# Fitting a helical minibinder to a bacterial Dabb family protein

How does a small protein grip a surface where greasy side chains, charges and exposed backbone lie side by side? It must cover the nonpolar patches without stranding the polar groups between them. That is the problem posed by this site on a bacterial Dabb family protein, approached here with an 82-residue minibinder of four helices and a short tail.

The target sequence, possibly one domain of the protein: MMGMFSVQSVASSSIEASLRNEAQKVGYKTFTSPGYKWGTMKHIVLFKYAAIVTPEQKEEVIRRFMALRYSMRPGGTAPYIQSIIQGPQSSGEGAGQGYEQAFIVTFSSEGDRNYYVGAPIVNEPAYVDPQHDAFKAFVGPLLAPHGALVFDFLASSTKAYQF

The starting binder: VNMDGMTNGRKFRYLKRLQVEATEAGDAEALNEAYRLKKALADRVGYLEAYLEARAELDEDDDDEEDIADKEAFRALRRLPV

A model of the two together, with the target as the first chain:
């Protein structure tokens, strides 16, 4: 589907451009390093599946996404992802827009998030988690149009409030 | 199509394209067939291993128009937000 893309794409391009400039400034090795900008980074993913996708296929997606929790960096001895949680849509408000499955990935740094996400910011294979990259190939054909919604934020609840 | 002469990487890309086409067409039987064949490939050679071969082959010259199309679809996948 092409043609009528929204103003939303412009906002994403602004953040993308900022991150691309940052990656260029510090280099991919630093940008994706475990210690790059320590902080609790949340990566929220919502899926909307094509109508013909079976419950068994949806369950396989969950198993494969959750298995990413165990991914390690080259030469690493422990997983770099802090946690992954998941659950099905259960809101009855009529505002879910067809999204039926959620995942929340927690990273200990922006560098860990950058290593995980890869493209479009980091395109060099040496600096991208190949397990996550391969997962994209698994789930992509099962998604409805616009079937992946992503929201990243740096959690700040403990830092933003002082007595 | 006869897959016997394809590398595992090419099989991976081809079966992925079949899945995408089936989903776009709303063709459940075609999706299930491509899904099953791709899972059989993964069980035999390893899912990550097949994926990495498919990715490594992207830099190779290619004279098969269908595999060229599979490669372009595969490149687009790397931008999927997940």
């Amino acid at each position: 589907m092409m043609g009528m893309f929204s103003v939303q794409s412009v906002a994403s391009s602004s953040i993308e451009a900022s991150l691309r400039n940052e990656a260029q400034k510090v280099g991919y090795k630093t940008f994706t390093s475990p210690g790059y900008k320590w902080g609790t980074m949340k990566h929220i993913v919502l899926f909307k599946y094509a109508a013909i996708v079976t419950p068994e296929q949806k369950e396989e997606v969950i198993r494969r996404f959750m298995a990413l929790r165990y991914s390690m960096r080259p030469g690493g001895t422990a997983p770099y992802i802090q946690s992954i949680i998941q659950g099905p849509q259960s809101s009855g408000e009529g505002a879910g827009q067809g999204y039926e499955q959620a995942f929340i990935v927690t990273f200990s740094s922006e560098g860990d998030r950058n290593y995980y996400v890869g493209a479009p910011i980091v395109n060099e294979p040496a600096y991208v988690d190949p397990q996550h990259d391969a997962f994209k190939a698994f789930v992509g054909p099962l998604l409805a149009p616009h079937g992946a919604l992503v929201f990243d934020f740096l959690a700040s609840s403990t830092k933003a409030y002082q007595f | 199509v006869n897959m016997d002469g394809m590398t595992n990487g090419r099989k991976f890309r081809y079966l992925k394209r079949l899945q995408v086409e089936a989903t776009e067409a709303g063709d459940a039987e075609a999706l299930n067939e491509a899904y099953r064949l791709k899972k059989a490939l993964a069980d035999r050679v390893g899912y990550l291993e097949a994926y990495l071969e498919a990715r490594a082959e992207l830099d190779e010259d290619d004279d098969d128009e269908e595999d060229i199309a599979d490669k372009e679809a595969f490149r687009a996948l790397r931008r999927l937000p997940v």

All structures and outcomes here are computed by a structural model and remain untested predictions. Each step makes one or more substitutions in the running best, initially the starting binder. Substitutions always belong to the binder, and target residues are identified as such.

## From the helices to the tail

What does R79->K do in helix 4? The variant ranks far lower, and the model cannot place it confidently. R79 only grazes target A119, and lysine keeps the positive charge, so the contacts do not explain so large a drop.

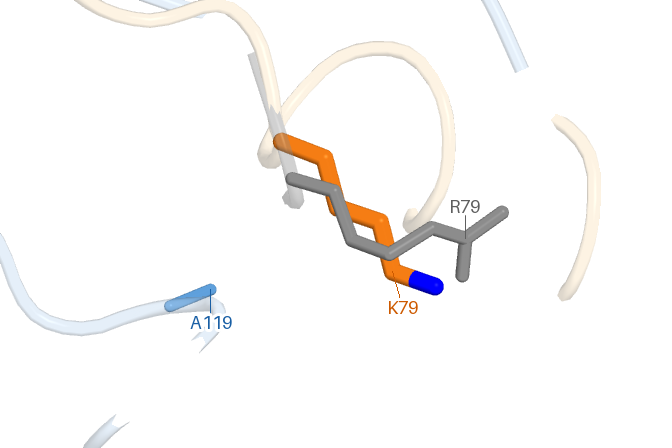
R79->K near target A119, with the old side chain gray, the new one orange and target residues blue. In every panel, a dashed line is a polar contact in that particular model; the description keeps to bonds found in a majority of the models.

How does F12->H fare in helix 1? Predicted affinity decreases sharply, and no reliable pose emerges. F12 rests against target A137. Histidine keeps a flat ring but is smaller and more polar, probably a poorer cover for an alanine methyl group.

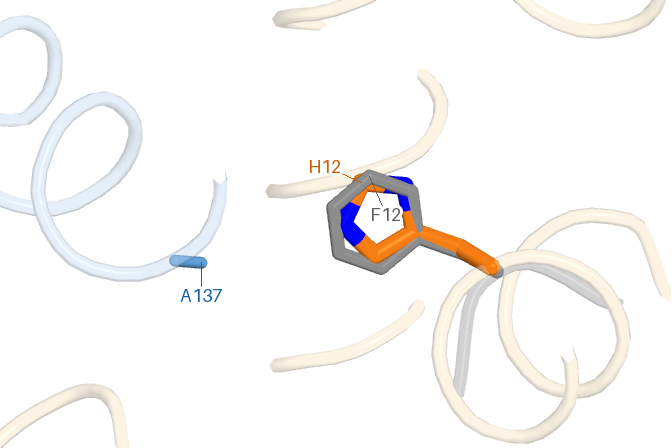
F12->H beside target A137.

What follows from R55->K in helix 3? The design ranks worse. Lysine retains the salt bridge to target D133, and binder Y51 gains a hydrogen bond to that residue's backbone, but binder L80 loses its backbone hydrogen bond to target K136. Arginine's longer reach may hold a geometry that suits the tail better.

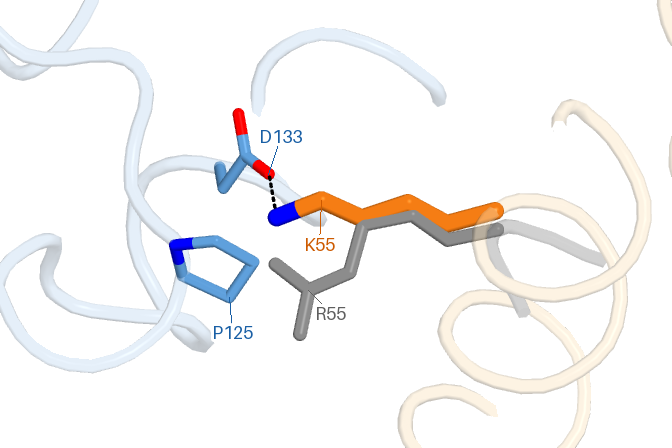
R55->K with target P125 and D133.

What is the effect of K38->I in helix 2? It is far inferior by the score, with an uncertain placement. K38 lightly touches target A137 and F138. A short, branched isoleucine lacks lysine's flexible, charged tip, which may matter more than that faint contact suggests.

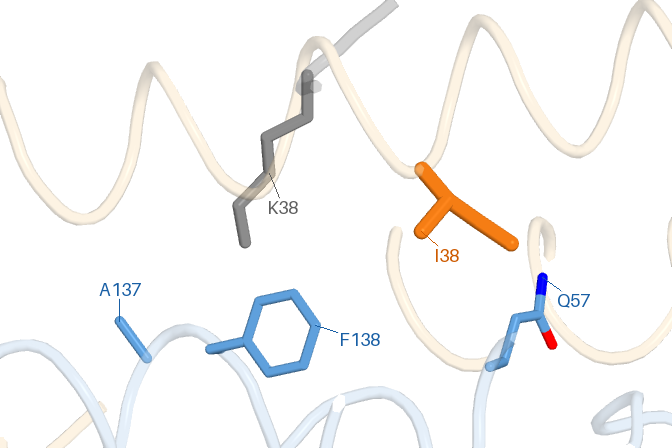
K38->I, laid onto the earlier pose, with target Q57, A137 and F138.

What happens with V82->N, at the end of the tail? The variant ranks far worse and has no dependable pose. V82 packs against target F47 and F135 while its backbone hydrogen-bonds to target H43 and H132. Asparagine could offer the same backbone, so the likely trouble is a polar amide among aromatic rings.

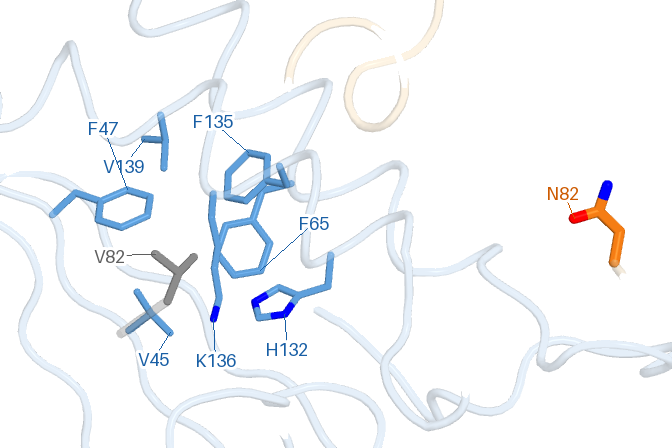
V82->N, laid onto the earlier pose, with target F47, H132 and F135.

## Helices 2 and 3 and their neighbors

Where does L48->Q in helix 3 leave the design? Predicted affinity decreases. Leucine lies against target P130, whereas glutamine hydrogen-bonds to that proline's backbone. The new bond apparently fails to repay the lost packing, perhaps because water already satisfies an exposed carbonyl well.

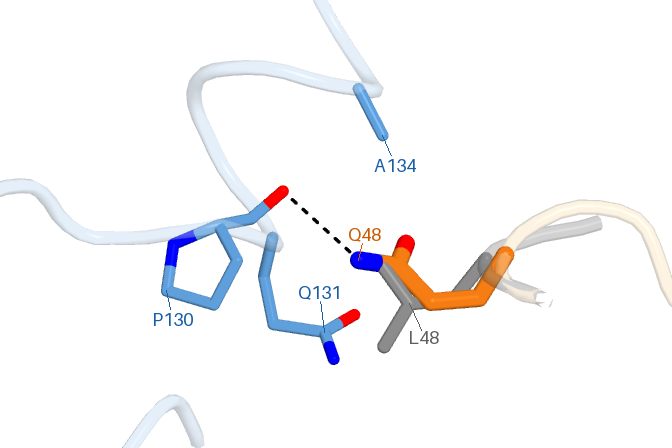
L48->Q with target P130, Q131 and A134.

What do Q19->D, K38->Y and L77->F do together? They rank far lower, and the model settles on no trustworthy complex. In the running best, Q19 lies on target P141, K38 brushes target A137 and F138, and L77 sits on target G140. A charge beside proline or bulky rings near the target's helix could each be costly, but their effects cannot be separated.

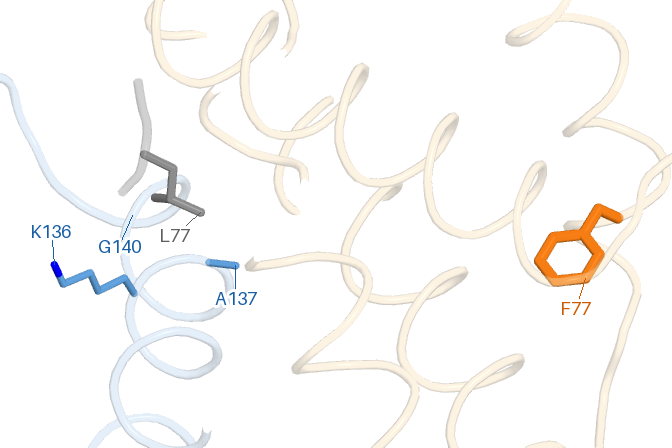
L77->F, laid onto the earlier pose, with target K136, A137 and G140.

And the combination of K39->V, Y47->F and L80->P? It is far inferior by the score, without a credible pose. Valine cannot make K39's salt bridge to target E60, and phenylalanine lacks the hydroxyl that Y47 offers to the backbone of target A134 and F138. Proline has no amide hydrogen and may upset L80's backbone bond to target K136. Any of these could contribute.

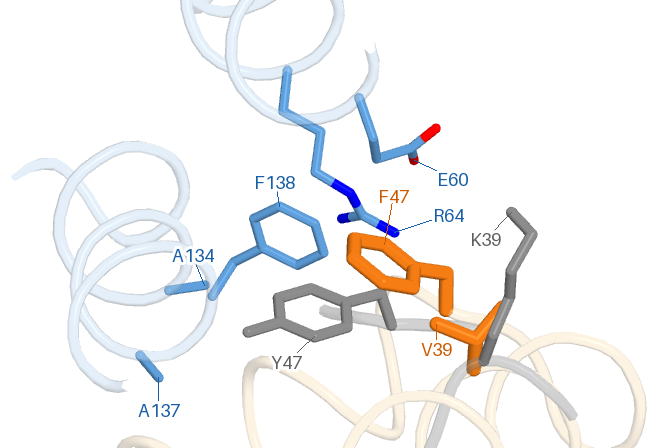
Y47->F and K39->V, laid onto the earlier pose, with target E60, R64, A134 and F138.

What comes of A28->Y, N32->Q and R55->H? Predicted affinity decreases steeply, and the binding mode is unresolved. A28 fits against target I52, N32 hydrogen-bonds to target Q57, and R55 pairs with target D133. The substitutions add bulk, lengthen an amide and remove most of a charge, so several explanations remain open.

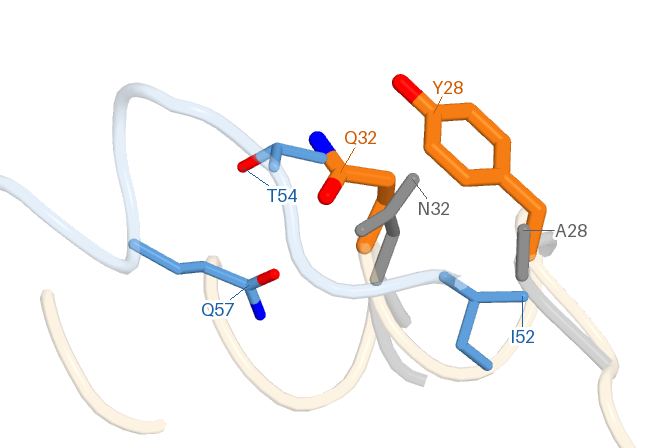
N32->Q and A28->Y with target I52, T54 and Q57.

How does Y47->E perform alone? It ranks far worse, with no convincing placement. Besides its hydrogen bonds, Y47 packs against target R64, A134 and F138. Glutamate might attract the arginine, but it cannot supply a broad ring surface, and that probably costs more.

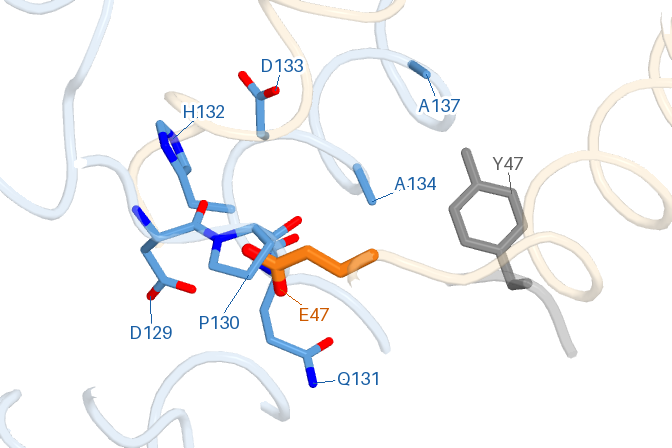
Y47->E, laid onto the earlier pose, with target D133, A134 and A137.

What does Y35->H change in helix 2? The design ranks lower. Tyrosine spans target Q57, F138 and L142, while histidine merely skims Q57. Binder N32 also loses its hydrogen bond to Q57, suggesting that the larger ring helps seat this stretch of helix.

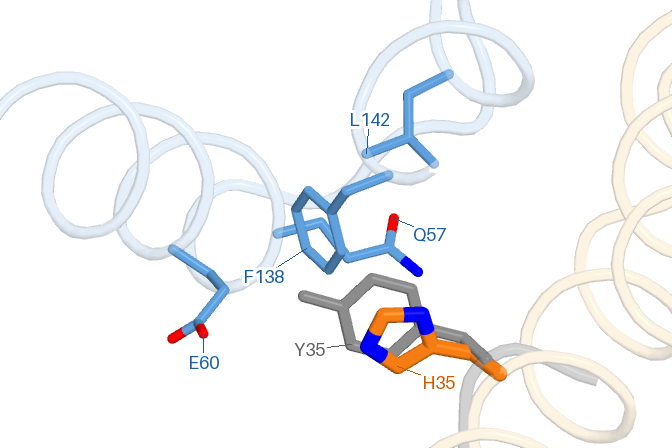
Y35->H with target Q57, E60, F138 and L142.

## Helix 1, helix 2 and the tail

What is the result of Q19->M, T23->V and P81->A? Predicted affinity increases, and this becomes the running best. M19 keeps the contact with target P141 and reaches target L142, which binder L31 and Y35 cease to pack against. V23 exchanges threonine's hydrogen bond to the backbone of target P141 for packing on target A50. A81, like the proline, only brushes target A148 and V150. More nonpolar cover from helix 1 is a plausible reason, although no substitution is isolated.

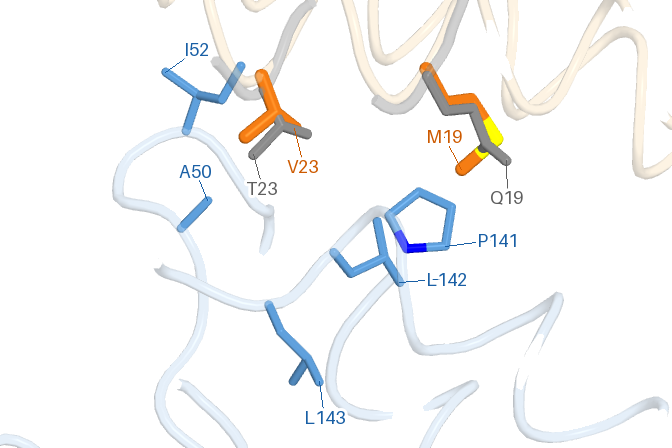
T23->V and Q19->M with target A50, P141 and L142.

How do Y35->W, L77->I and V82->A compare with that design? They are inferior by the score. W35 adds target E60 and L142 to its contacts, and I77 extends from target A137 to G140 and P141. However, A82 gives up packing on target H132, F135 and K136, along with the backbone bond to target H43. Binder L31 and K39 gain packing, while F12 and Y47 lose some. A less well filled pocket at the tail may outweigh the gains.

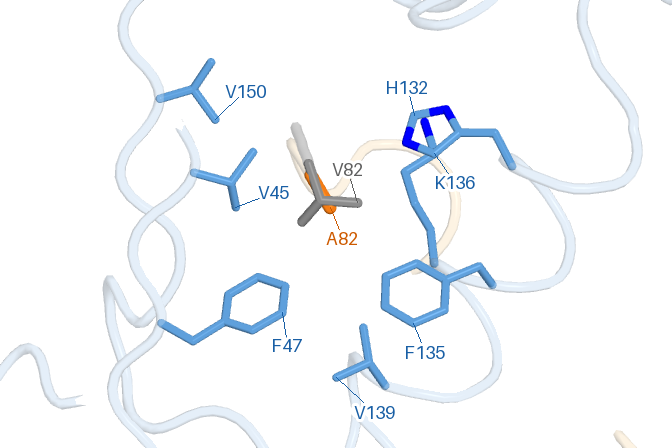
V82->A with target F47, H132, F135 and K136.

What happens under L31->I, N32->D and R78->P? The variant ranks far lower, its position on the target in doubt. L31 packs on target I52 and V53, and N32 bonds to target Q57. R78 pairs with target D133 and makes a backbone hydrogen bond to target K136. Proline could distort helix 4, but the new branching and charge in helix 2 are also suspects.

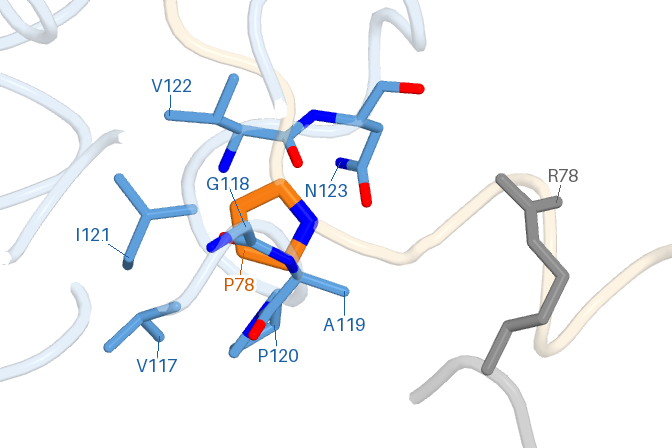
R78->P, laid onto the earlier pose, with target A119, P120 and I121.

## Around helices 3 and 4

What do Y47->F, L77->M and R78->L yield? The design ranks about the same, and the running best stays. Binder F47 still packs on target R64, A134 and F138, without tyrosine's hydrogen bonds. M77 adds target K136 to its contact with A137. L78 loses the salt bridge to target D133 but keeps the backbone bond to K136. The lost polar contacts seem dispensable in this combination, though methionine may be compensating.

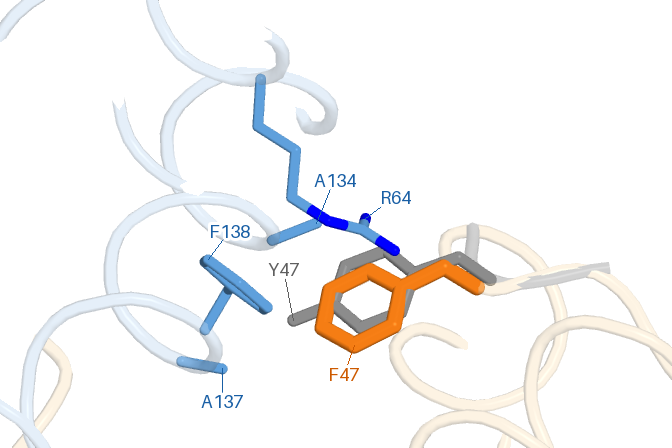
Y47->F with target R64, A134, A137 and F138.

How do N32->L, Y35->V and Y51->D fare? Predicted affinity decreases greatly, and no pose is well supported. These remove the amide that bonds to target Q57, the ring covering target Q57 and F138, and the ring lying across target D133, A134 and A137. Aspartate might also repel D133, but the blame cannot be divided.

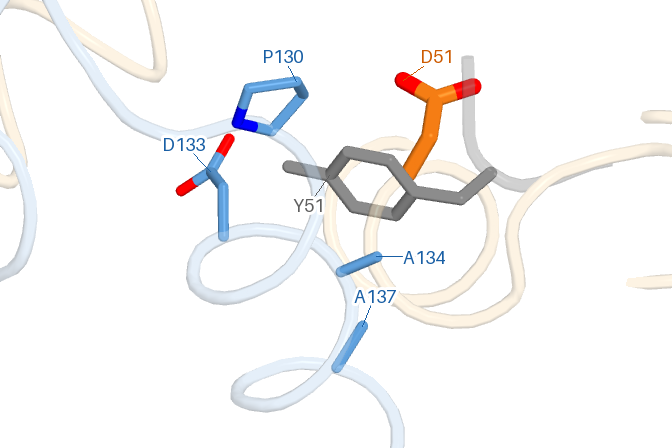
Y51->D, laid onto the earlier pose, with target D133, A134 and A137.

What does R79->N do in helix 4? It is superior by the score and becomes the running best. N79 lightly touches target A119 and P120, and binder L77 gains packing on target K136. A short, neutral side chain may let the helix settle closer, but these slight changes explain little. The lysine tried earlier, in the starting binder, is both long and charged.

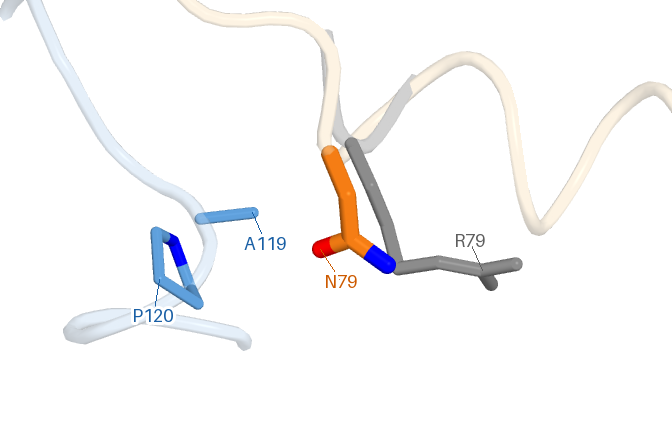
R79->N with target A119 and P120.

What is the outcome of E21->R, Y47->F and E65->D? The variant ranks far worse. Binder positions 21 and 65 have no lasting target contact before or after. Binder F47 keeps the packing on target R64, A134 and F138 but loses the hydrogen bonds. Since an earlier combination tolerates that loss, the distant substitutions may affect the binder's own helices or charge, though the contacts cannot settle it.

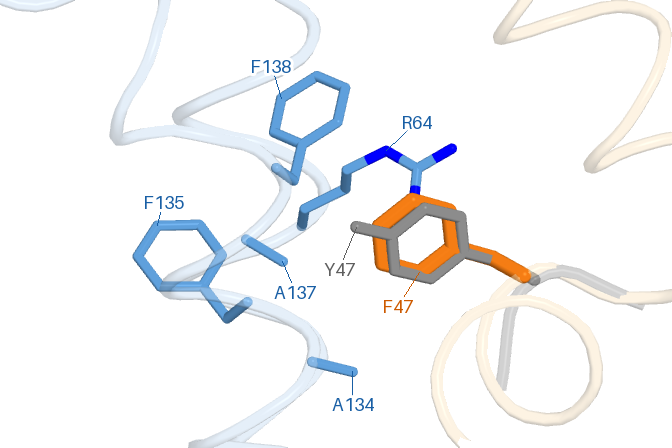
Y47->F with target R64, A134, F135 and F138.

## What the target wants

The best design carries Q19->M, T23->V, P81->A and R79->N. It ranks far higher than the start and has a confident predicted interface.

Its sequence: VNMDGMTNGRKFRYLKRLMVEAVEAGDAEALNEAYRLKKALADRVGYLEAYLEARAELDEDDDDEEDIADKEAFRALRNLAV

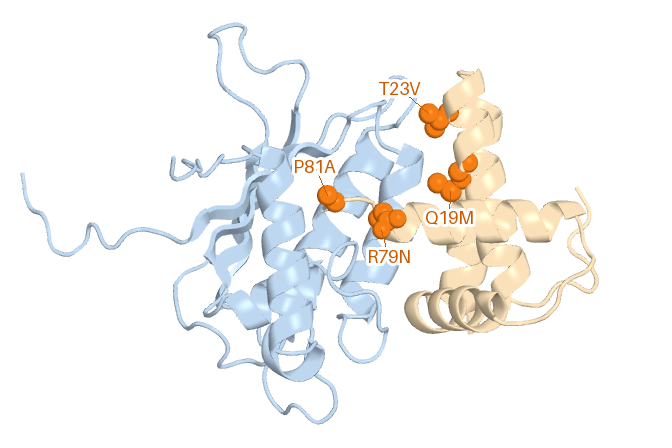
The final complex, with the target pale blue, the binder pale orange and side chains that differ from the start as orange spheres.

The predictions favor broad nonpolar cover over the target's helical surface. Binder F12, Y35, Y47 and Y51 lay aromatic rings around target A134, A137 and F138, and leucine at binder position 48 covers target P130. Binder M19 and V23, favored as part of a group, extend the cover to target P141, L142 and A50.

At the tail, the predictions favor valine at binder position 82, against target F47 and F135, with backbone hydrogen bonds from binder positions 78, 80 and 82 to target K136, H43 and H132. Among polar side chains, they prefer arginine at binder position 55 for target D133, asparagine at 79, and lysine at 38, which bonds to the backbone of target A137 in the final model.

They disfavor histidine in place of the binder's rings at 12 and 35, glutamate at 47, and polar amides at 48 and 82. Even charge-preserving swaps deserve caution, since lysine ranks below arginine at both 55 and 79.